# Side-chain changes in a minibinder against a Ferrimonas DUF2787 protein

Target, a DUF2787 family protein from unclassified Ferrimonas: MTQIAHIDTTGLPFRLKLSLLRQLEFHLAEVLRTWPSSTSLTLNYRDPSYSSATGGYHPVEIRLERYGAKGSWRLCYITDFAYFGDGPHVELAKELDFDFTSGVGYQAYAGEHPIRRCLQLFRLWEANFLHYLSNGVYQMQSSIDCPHQN

Starting binder, 94 residues: MTLEEILAEAKKGPMKISADRLMELADELLKMAEKEEDLDSLEEIDDTVTYVFYMLLTMPGKIPTEHKKKAFEVVKKVEKKRKEQEKKTGRKSR

Folding the sequences together gives this model.
């Protein structure tokens, strides 16, 4: 059975760095070894030492989907999280979001904008994320929406 | 400080600049924008302060919420100054 771990970037508002695309495809291929018929999955990158008290590297969630088990995968969104709030009521919440499906970019305080206006922010996030990956700061986890639909 | 020096310092990366220092740079950019009348220069200042704000949003470590909020307030003030200058000259920024 041939599993194609290919992410189709046609139509994305931002051209991804090759290194980012290759990293996502490697992680996608790992998930497909376990669930070869999956059409949706989420990759979660987390620094286990990140806390509101000490800081750390922000968690990242990346969503991938395809139409049918033979289709090319699409990048749906990338979300970066941070702790917000005062004292005892801090909350881990979305700080940045690049929603390629809806065409909306989000950034804390500045709100939502058409995603095409978020290129500079995406380039900075992308460079930082790749640097952190190369330094091994994340534990990566994956999940699928519904295992019986593999 | 010059704009080039500010940008060069910020571009050293999140591991080589503190959030406190980024906020100092944002405050300096606001002071520069308040004195500036050239539209091309204001566009560069606006781009630079936006970059500083993005650095605060994307850098690791413990970043005070107040720094991020204040930096965005600076972004809005610089944008307001640039737009006021656009009206005076009849020219739109990019």
């Amino acid at each position: 059975m041939t599993q194609i771990a290919h992410i189709d970037t046609t139509g994305l508002p931002f051209r991804l760095k090759l290194s980012l695309l290759r990293q996502l495809e490697f992680h996608l291929a790992e998930v497909l070894r376990t669930w070869p018929s999956s059409t949706s999955l989420t990759l979660n990158y987390r620094d286990p030492s990140y806390s509101s008290a000490t800081g750390g590297y922000h968690p990242v969630e990346i969503r991938l989907e395809r139409y049918g088990a033979k289709g090319s995968w699409r990048l749906c969104y990338i979300t970066d999280f941070a702790y917000f709030g005062d004292g005892p009521h801090v909350e881990l919440a979305k700080e940045l979001d690049f929603d390629f499906t809806s065409g909306v970019g989000y950034q804390a305080y500045a709100g939502e904008h058409p995603i095409r206006r978020c290129l500079q922010l995406f380039r900075l996030w992308e460079a930082n994320f790749l640097h952190y990956l190369s330094n091994g700061v994340y534990q990566m986890q994956s999940s699928i929406d519904c295992p019986h639909q593999n | 400080m010059t704009l080039e020096e500010i940008l060069a310092e910020a571009k050293k990366g999140p591991m080589k600049i503190s959030a406190d220092r980024l906020m100092e740079l944002a405050d300096e950019l606001l002071k520069m924008a308040e004195k500036e009348e050239d539209l091309d220069s204001l566009e560069e200042i606006d781009d630079t302060v936006t970059y500083v704000f993005y650095m605060l949003l994307t850098m690791p470590g413990k970043i005070p919420t107040e720094h991020k909020k204040k930096a965005f307030e600076v972004v809005k003030k610089v944008e307001k100054k640039r737009k006021e200058q656009e009206k005076k000259t009849g020219r739109k920024s990019r």

The target site comprised a helical face (Gln120 to Tyr132), strand residues including Glu95, Leu96 and Gln107, and loops bearing Tyr57 and Tyr109. The binder met it mainly through helices 3 and 4 and their connecting loop. All structures and outcomes were computed, not measured. Each mutant was built on, and compared with, the best design so far, called the baseline.

## The Tyr109 patch and the Glu95–Leu96 strand

With F72Y in place, the binder was predicted to bind far worse. Phe72, in helix 4, had rested against target Tyr109 and Ala110. The mutant could not be placed reliably, so the contacts did not explain why an added hydroxyl cost so much.

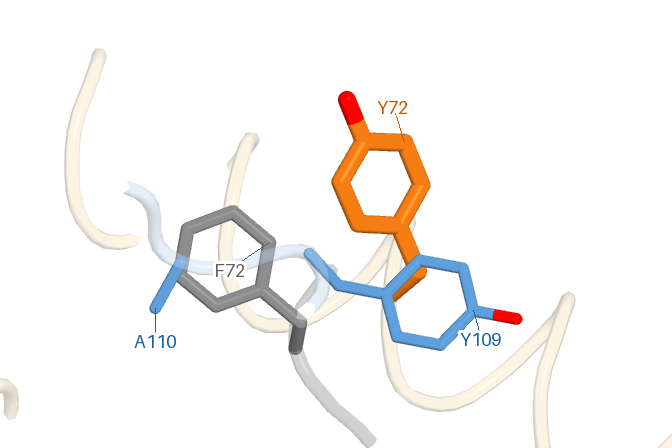
F72Y beside target Tyr109 and Ala110, with the old side chain gray, the new one orange and target residues blue. In every panel, a dashed line is a polar contact in that particular model; a bond that most other predictions lack is treated as absent in the text.

The sequence containing K69I and F72L was modelled to bind much more loosely. In helix 4, Ile69 only grazed target Tyr109, against which Lys69 had packed, and Leu72 kept Tyr109 but lost Ala110. Thinner coverage of this patch may have outweighed a new contact between binder Pro14 and target Tyr132.

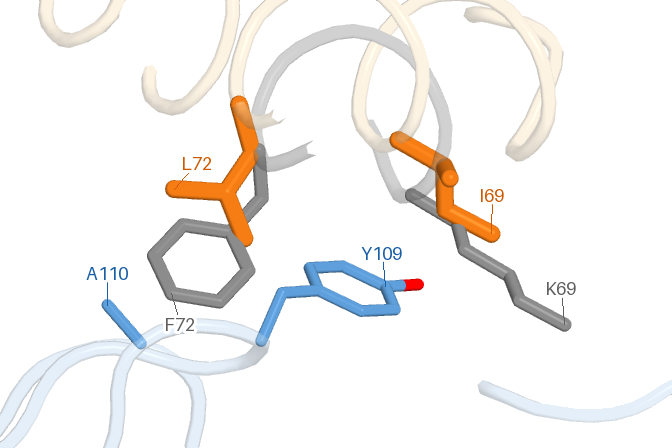
F72L and K69I near target Tyr109 and Ala110.

Predicted affinity following Y51A, L57V, P60G and F72V fell sharply, and no dependable pose emerged. In helix 3, Tyr51 had brushed target Gln120 and Leu124, while Leu57 lay against Glu95 and Leu96. The binder's loop residue Pro60 had met target Tyr57 and Tyr132. Every change shrank a side chain, plausibly removing too much packing surface.

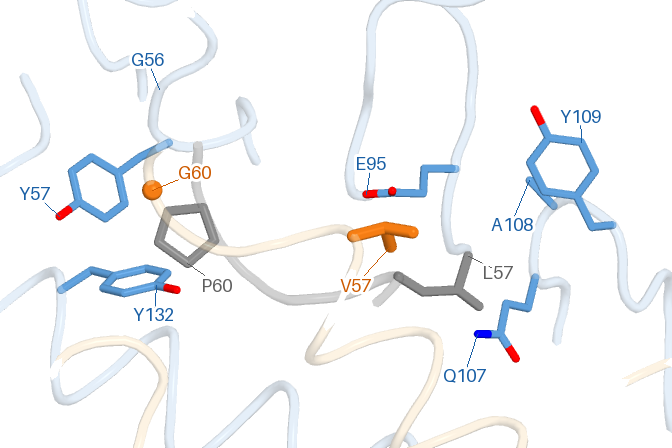
L57V and P60G among target Tyr57, Glu95, Tyr109 and Tyr132.

For P14W with L57K, computed affinity was greatly lowered, and the binder's placement was uncertain. Pro14, in a loop, had only skirted target Asn128 and Tyr132. Either tryptophan's bulk there or a charge replacing Leu57 beside target Leu96 could have been responsible.

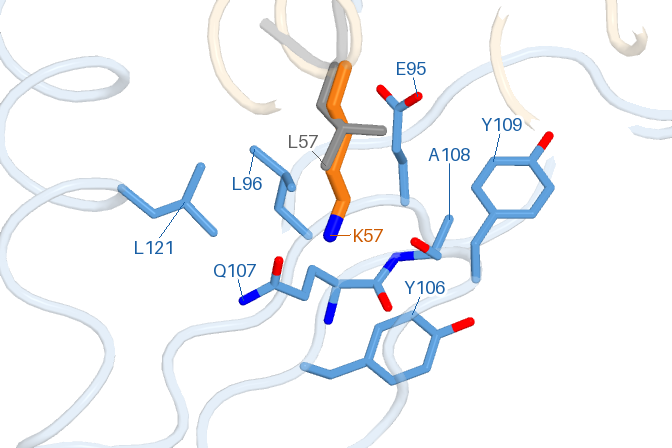
L57K, overlaid on the earlier pose, near target Glu95, Leu96 and Gln107.

The P14L, Y54N, P60E and G61T mutant was dropped, being predicted to bind worse. Leu14 reached target Asn128, and Glu60 retained the proline's partners. In helix 3, Asn54 hydrogen-bonded to target Gln107 and Gln120, whereas Tyr54 had packed against Gln120 and Leu121. However, loop residue 61 lost its backbone hydrogen bond to target Gly56, binder Met55 and Thr58 left Leu124, and binder Phe53 left Tyr109. These losses may have outweighed the gains.

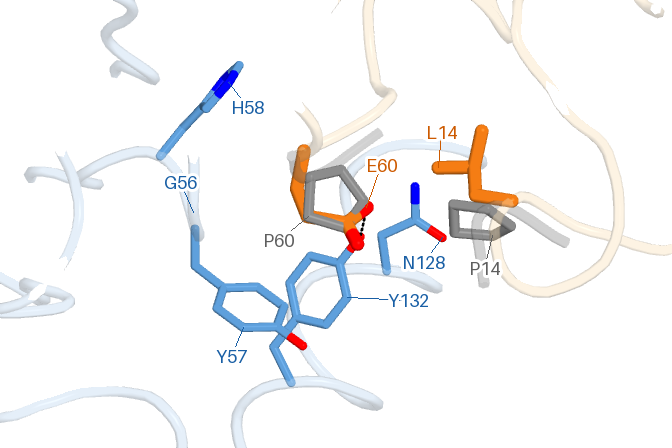
P60E and P14L with target Tyr57, Asn128 and Tyr132.

The expected affinity of the D47L and L57H mutant decreased steeply, with no trustworthy pose. Asp47, in helix 3, had no stable partner, making the polar ring that replaced Leu57 the likelier cause, although it was not tested alone.

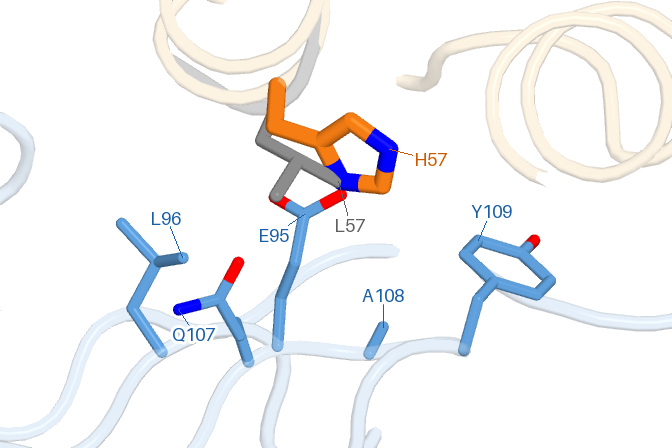
L57H, overlaid on the earlier pose, near target Glu95 and Leu96.

## The Leu124 face and neighboring contacts

With T58V, the binder was predicted to bind better, and this mutant became the baseline. Thr58, in helix 3, had touched target Leu124 and hydrogen-bonded to Asn128. Valine gave up that bond but kept Leu124, while binder Pro14 settled against Asn128. A methyl in place of the hydroxyl probably suited these largely nonpolar surroundings.

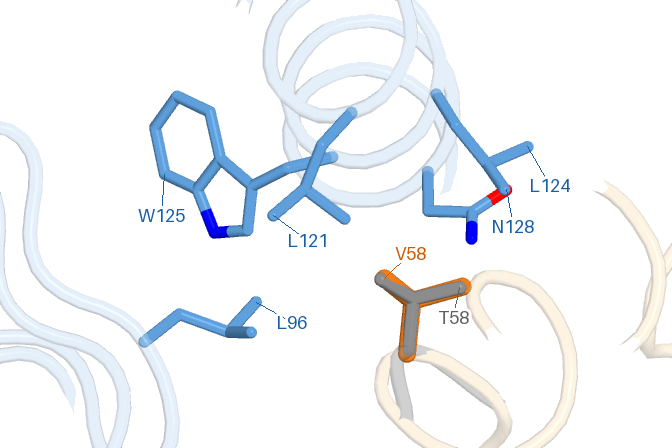
T58V among target Leu121, Leu124, Trp125 and Asn128.

The sequence containing D47A and P60F was computed to bind far more loosely and lacked a reliable pose. Asp47 had made only glancing contact with target Gln120. The larger disturbance was probably the exchange of compact, rigid Pro60 for a bulky ring beside target Tyr57 and Tyr132.

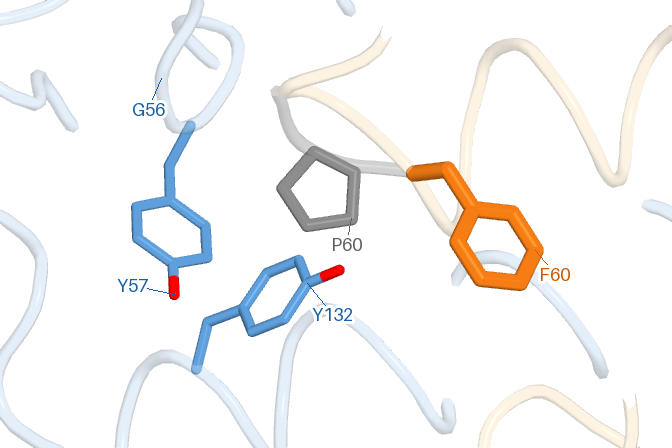
P60F beside target Gly56, Tyr57 and Tyr132.

Modelled affinity following L57R decreased greatly, leaving the pose unresolved. Leu57 had nestled against target Glu95, Leu96 and Tyr109. Despite the nearby glutamate, a long cationic side chain apparently could not replace this nonpolar packing.

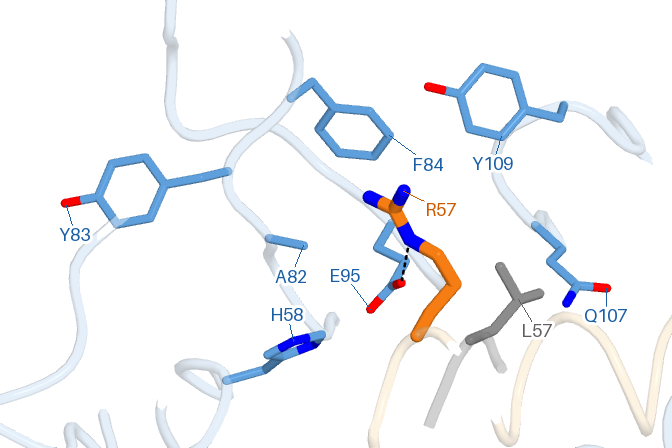
L57R near target Glu95, Gln107 and Tyr109.

With M55G, L57E, K62T and F72I together, predicted affinity was much lowered and no convincing complex formed. Met55 had covered target Leu124, and Lys62, in helix 4, had hydrogen-bonded to the Ala53 backbone. Glycine can destabilize a helix and binder Glu57 might repel target Glu95, but the causes could not be separated.

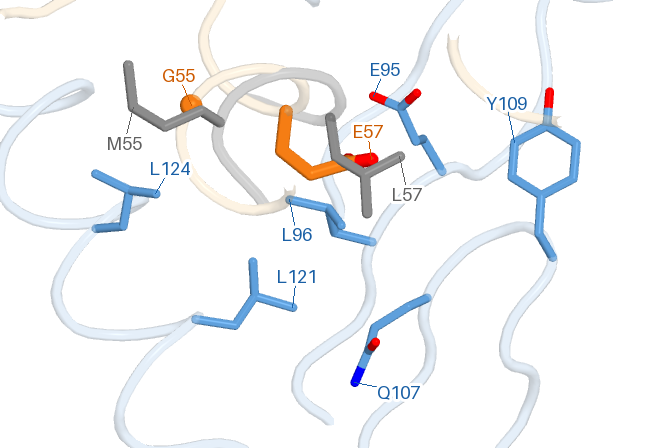
L57E and M55G, overlaid on the earlier pose, near target Glu95, Leu96 and Leu124.

## Around Gln107 and Gln120

The Y54V mutant was set aside, with far weaker predicted binding. Tyr54 had spanned target Gln107, Gln120 and Leu121; valine lost Gln120 and touched Leu124 instead. Despite gains elsewhere, binder Leu57 left Glu95 and Leu96, and Pro60 left Tyr132, suggesting that the short, branched side chain had shifted the helix's seating.

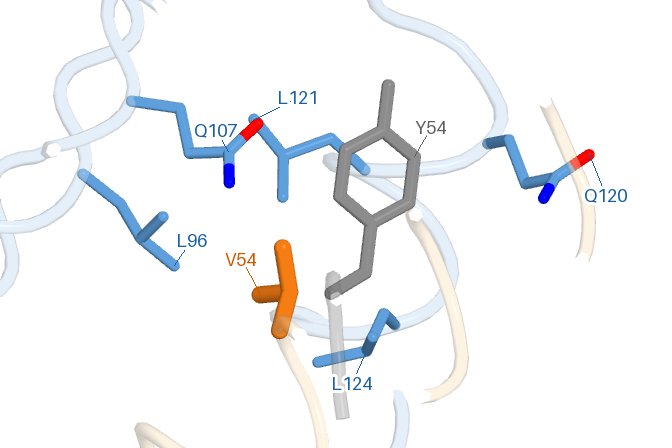
Y54V among target Gln107, Gln120, Leu121 and Leu124.

The computed affinity of the F53A, Y54I, L57F and K68L mutant dropped markedly, and its pose was indeterminate. Besides altering binder positions 54 and 57, it removed the Phe53 ring from target Tyr109 and the salt bridge between helix 4 Lys68 and target Glu95. Any of these could have contributed.

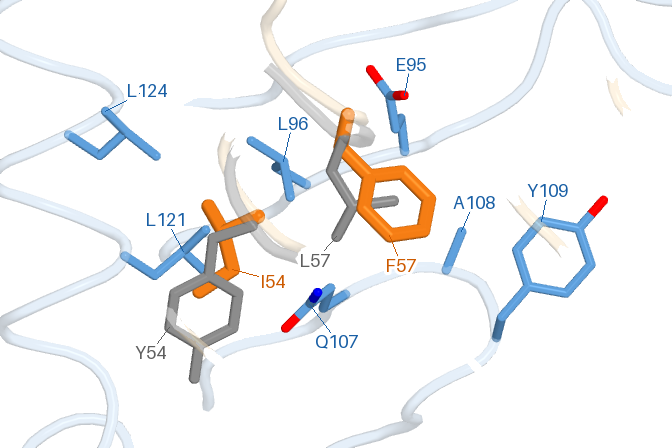
L57F and Y54I near target Leu96, Gln107 and Leu121.

With Y54Q and F72Y, the binder was expected to bind better, and both changes entered the baseline. Gln54 kept the packing against target Leu121 and hydrogen-bonded to Gln107 and Gln120, an amide meeting amides. Tyr72 retained Tyr109 and Ala110. Binder Tyr51 also packed against Gln120, and Val58 gained a backbone hydrogen bond to Asn128 as Pro14 withdrew. Since F72Y alone had fared badly on the starting sequence, its effect seemed to depend on context, and neither change could be credited separately.

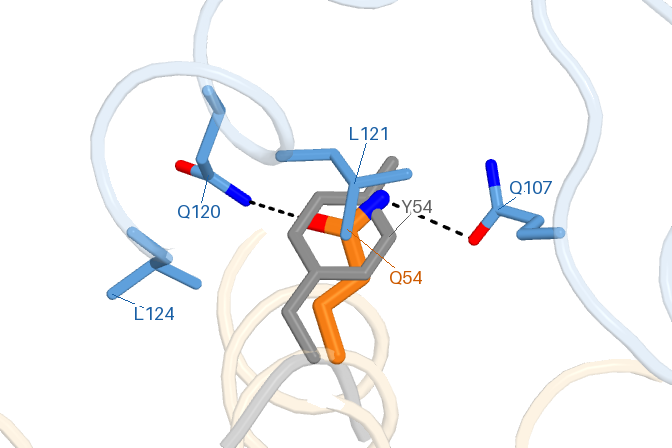
Y54Q with target Gln107, Gln120, Leu121 and Leu124.

The sequence containing D47K, F53M, Q54E and L57S was predicted to bind much less tightly. Lys47 found no steady partner, Met53 scarcely reached target Tyr109, and Glu54 bonded to Gln120 but not Gln107. Ser57 hydrogen-bonded to Gln107 but abandoned Glu95 and Leu96, probably a poor exchange for leucine's packing.

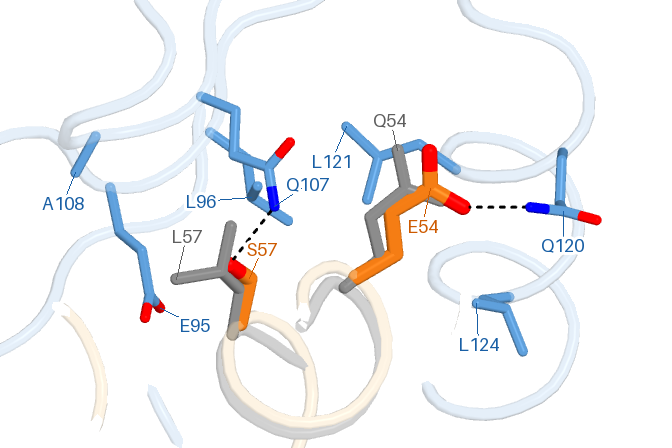
L57S and Q54E near target Glu95, Leu96, Gln107 and Gln120.

## Helix 4 and the target loops

Predicted affinity following E4K, I63A, P64A and T65D increased, and all were carried forward. Binder positions 4 (helix 1), 63 and 64 (helix 4) had no steady target contact before or after. Asp65 hydrogen-bonded to target His58, replacing the bond from Thr65 to the Gly85 backbone. Binder Val58 also gained Trp125, Lys62 bonded to the Ser52 backbone, and Pro14 regained Asn128. The aspartate, or alanines favoring the helix, may have helped; none was isolated.

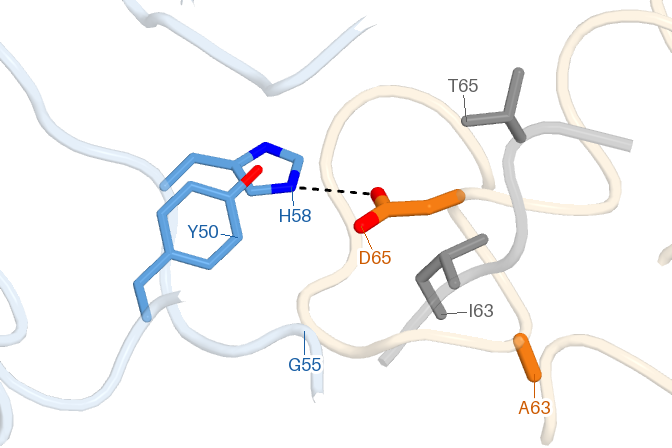
T65D and I63A, with the old binder overlaid on the new pose, near target Tyr50, Gly55 and His58.

For Y72Q, modelled affinity was lowered relative to the baseline. Gln72 kept target Tyr109 but lost Ala110, while binder Lys69 left Tyr109 and Leu57 left Leu96. A flexible amide apparently covered this patch less well than a ring.

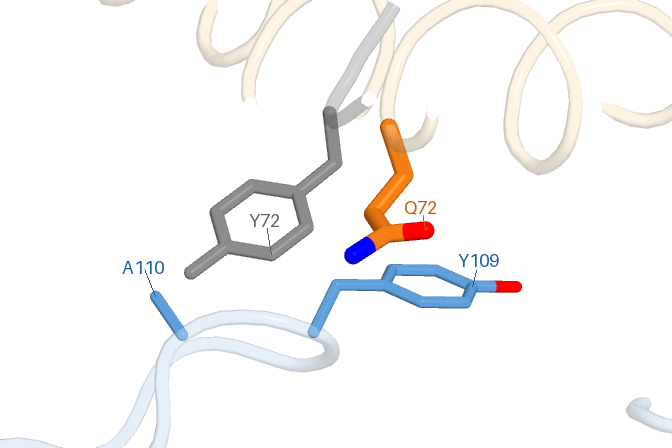
Y72Q beside target Tyr109 and Ala110.

The F53Y and L57Q mutant was discarded, being computed to bind far worse. Tyr53 traded packing against target Tyr109 for a hydrogen bond to the Ala108 backbone. Gln57 kept Leu96, lost Glu95 and bonded to Gln107, which binder Gln54 no longer did. The new polar contacts seemed to displace existing interactions.

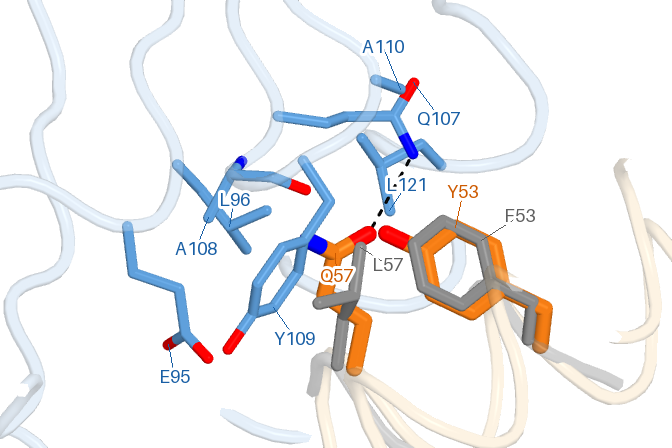
L57Q and F53Y near target Leu96, Gln107, Ala108 and Tyr109.

## The interface as a whole

The best design carried E4K, Y54Q, T58V, I63A, P64A, T65D and F72Y. It had a confidently modelled interface and was predicted to bind far better than the starting binder.

Final binder: MTLKEILAEAKKGPMKISADRLMELADELLKMAEKEEDLDSLEEIDDTVTYVFQMLLVMPGKAADEHKKKAYEVVKKVEKKRKEQEKKTGRKSR

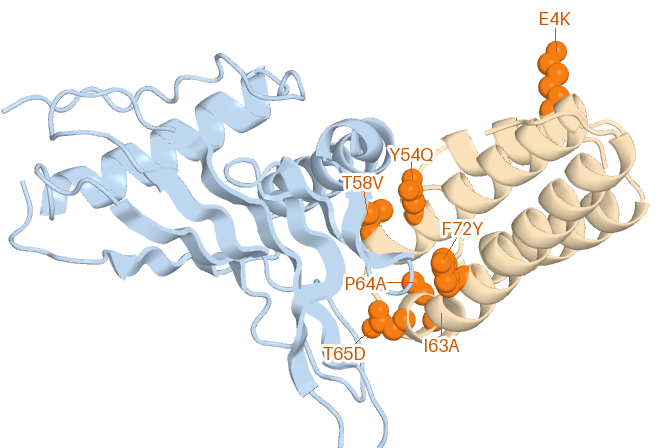
The final complex, with the target pale blue, the binder pale orange and side chains differing from the start as orange spheres.

The predictions favored a nonpolar core on binder helix 3: Leu57 against target Glu95 and Leu96, Met55 against Leu124, and Val58, the only improvement isolated to one change, against Leu124 and Trp125. Beside it, they favored glutamine at binder position 54, bridging target Gln107 and Gln120. Target Tyr109 was best covered by rings at binder positions 53 and 72, together with Lys68 and Lys69. Lys68 also paired with target Glu95, and Asp65 with His58. The binder's Pro60–Gly61 loop fitted against target Gly56, Tyr57 and Tyr132.

The predictions disfavored valine at binder position 54, nonaromatic residues at 72, changes to the Pro60–Gly61 loop and every replacement tried for Leu57, although most of these were tested only in combination. New hydrogen bonds generally did not compensate when nonpolar packing was lost.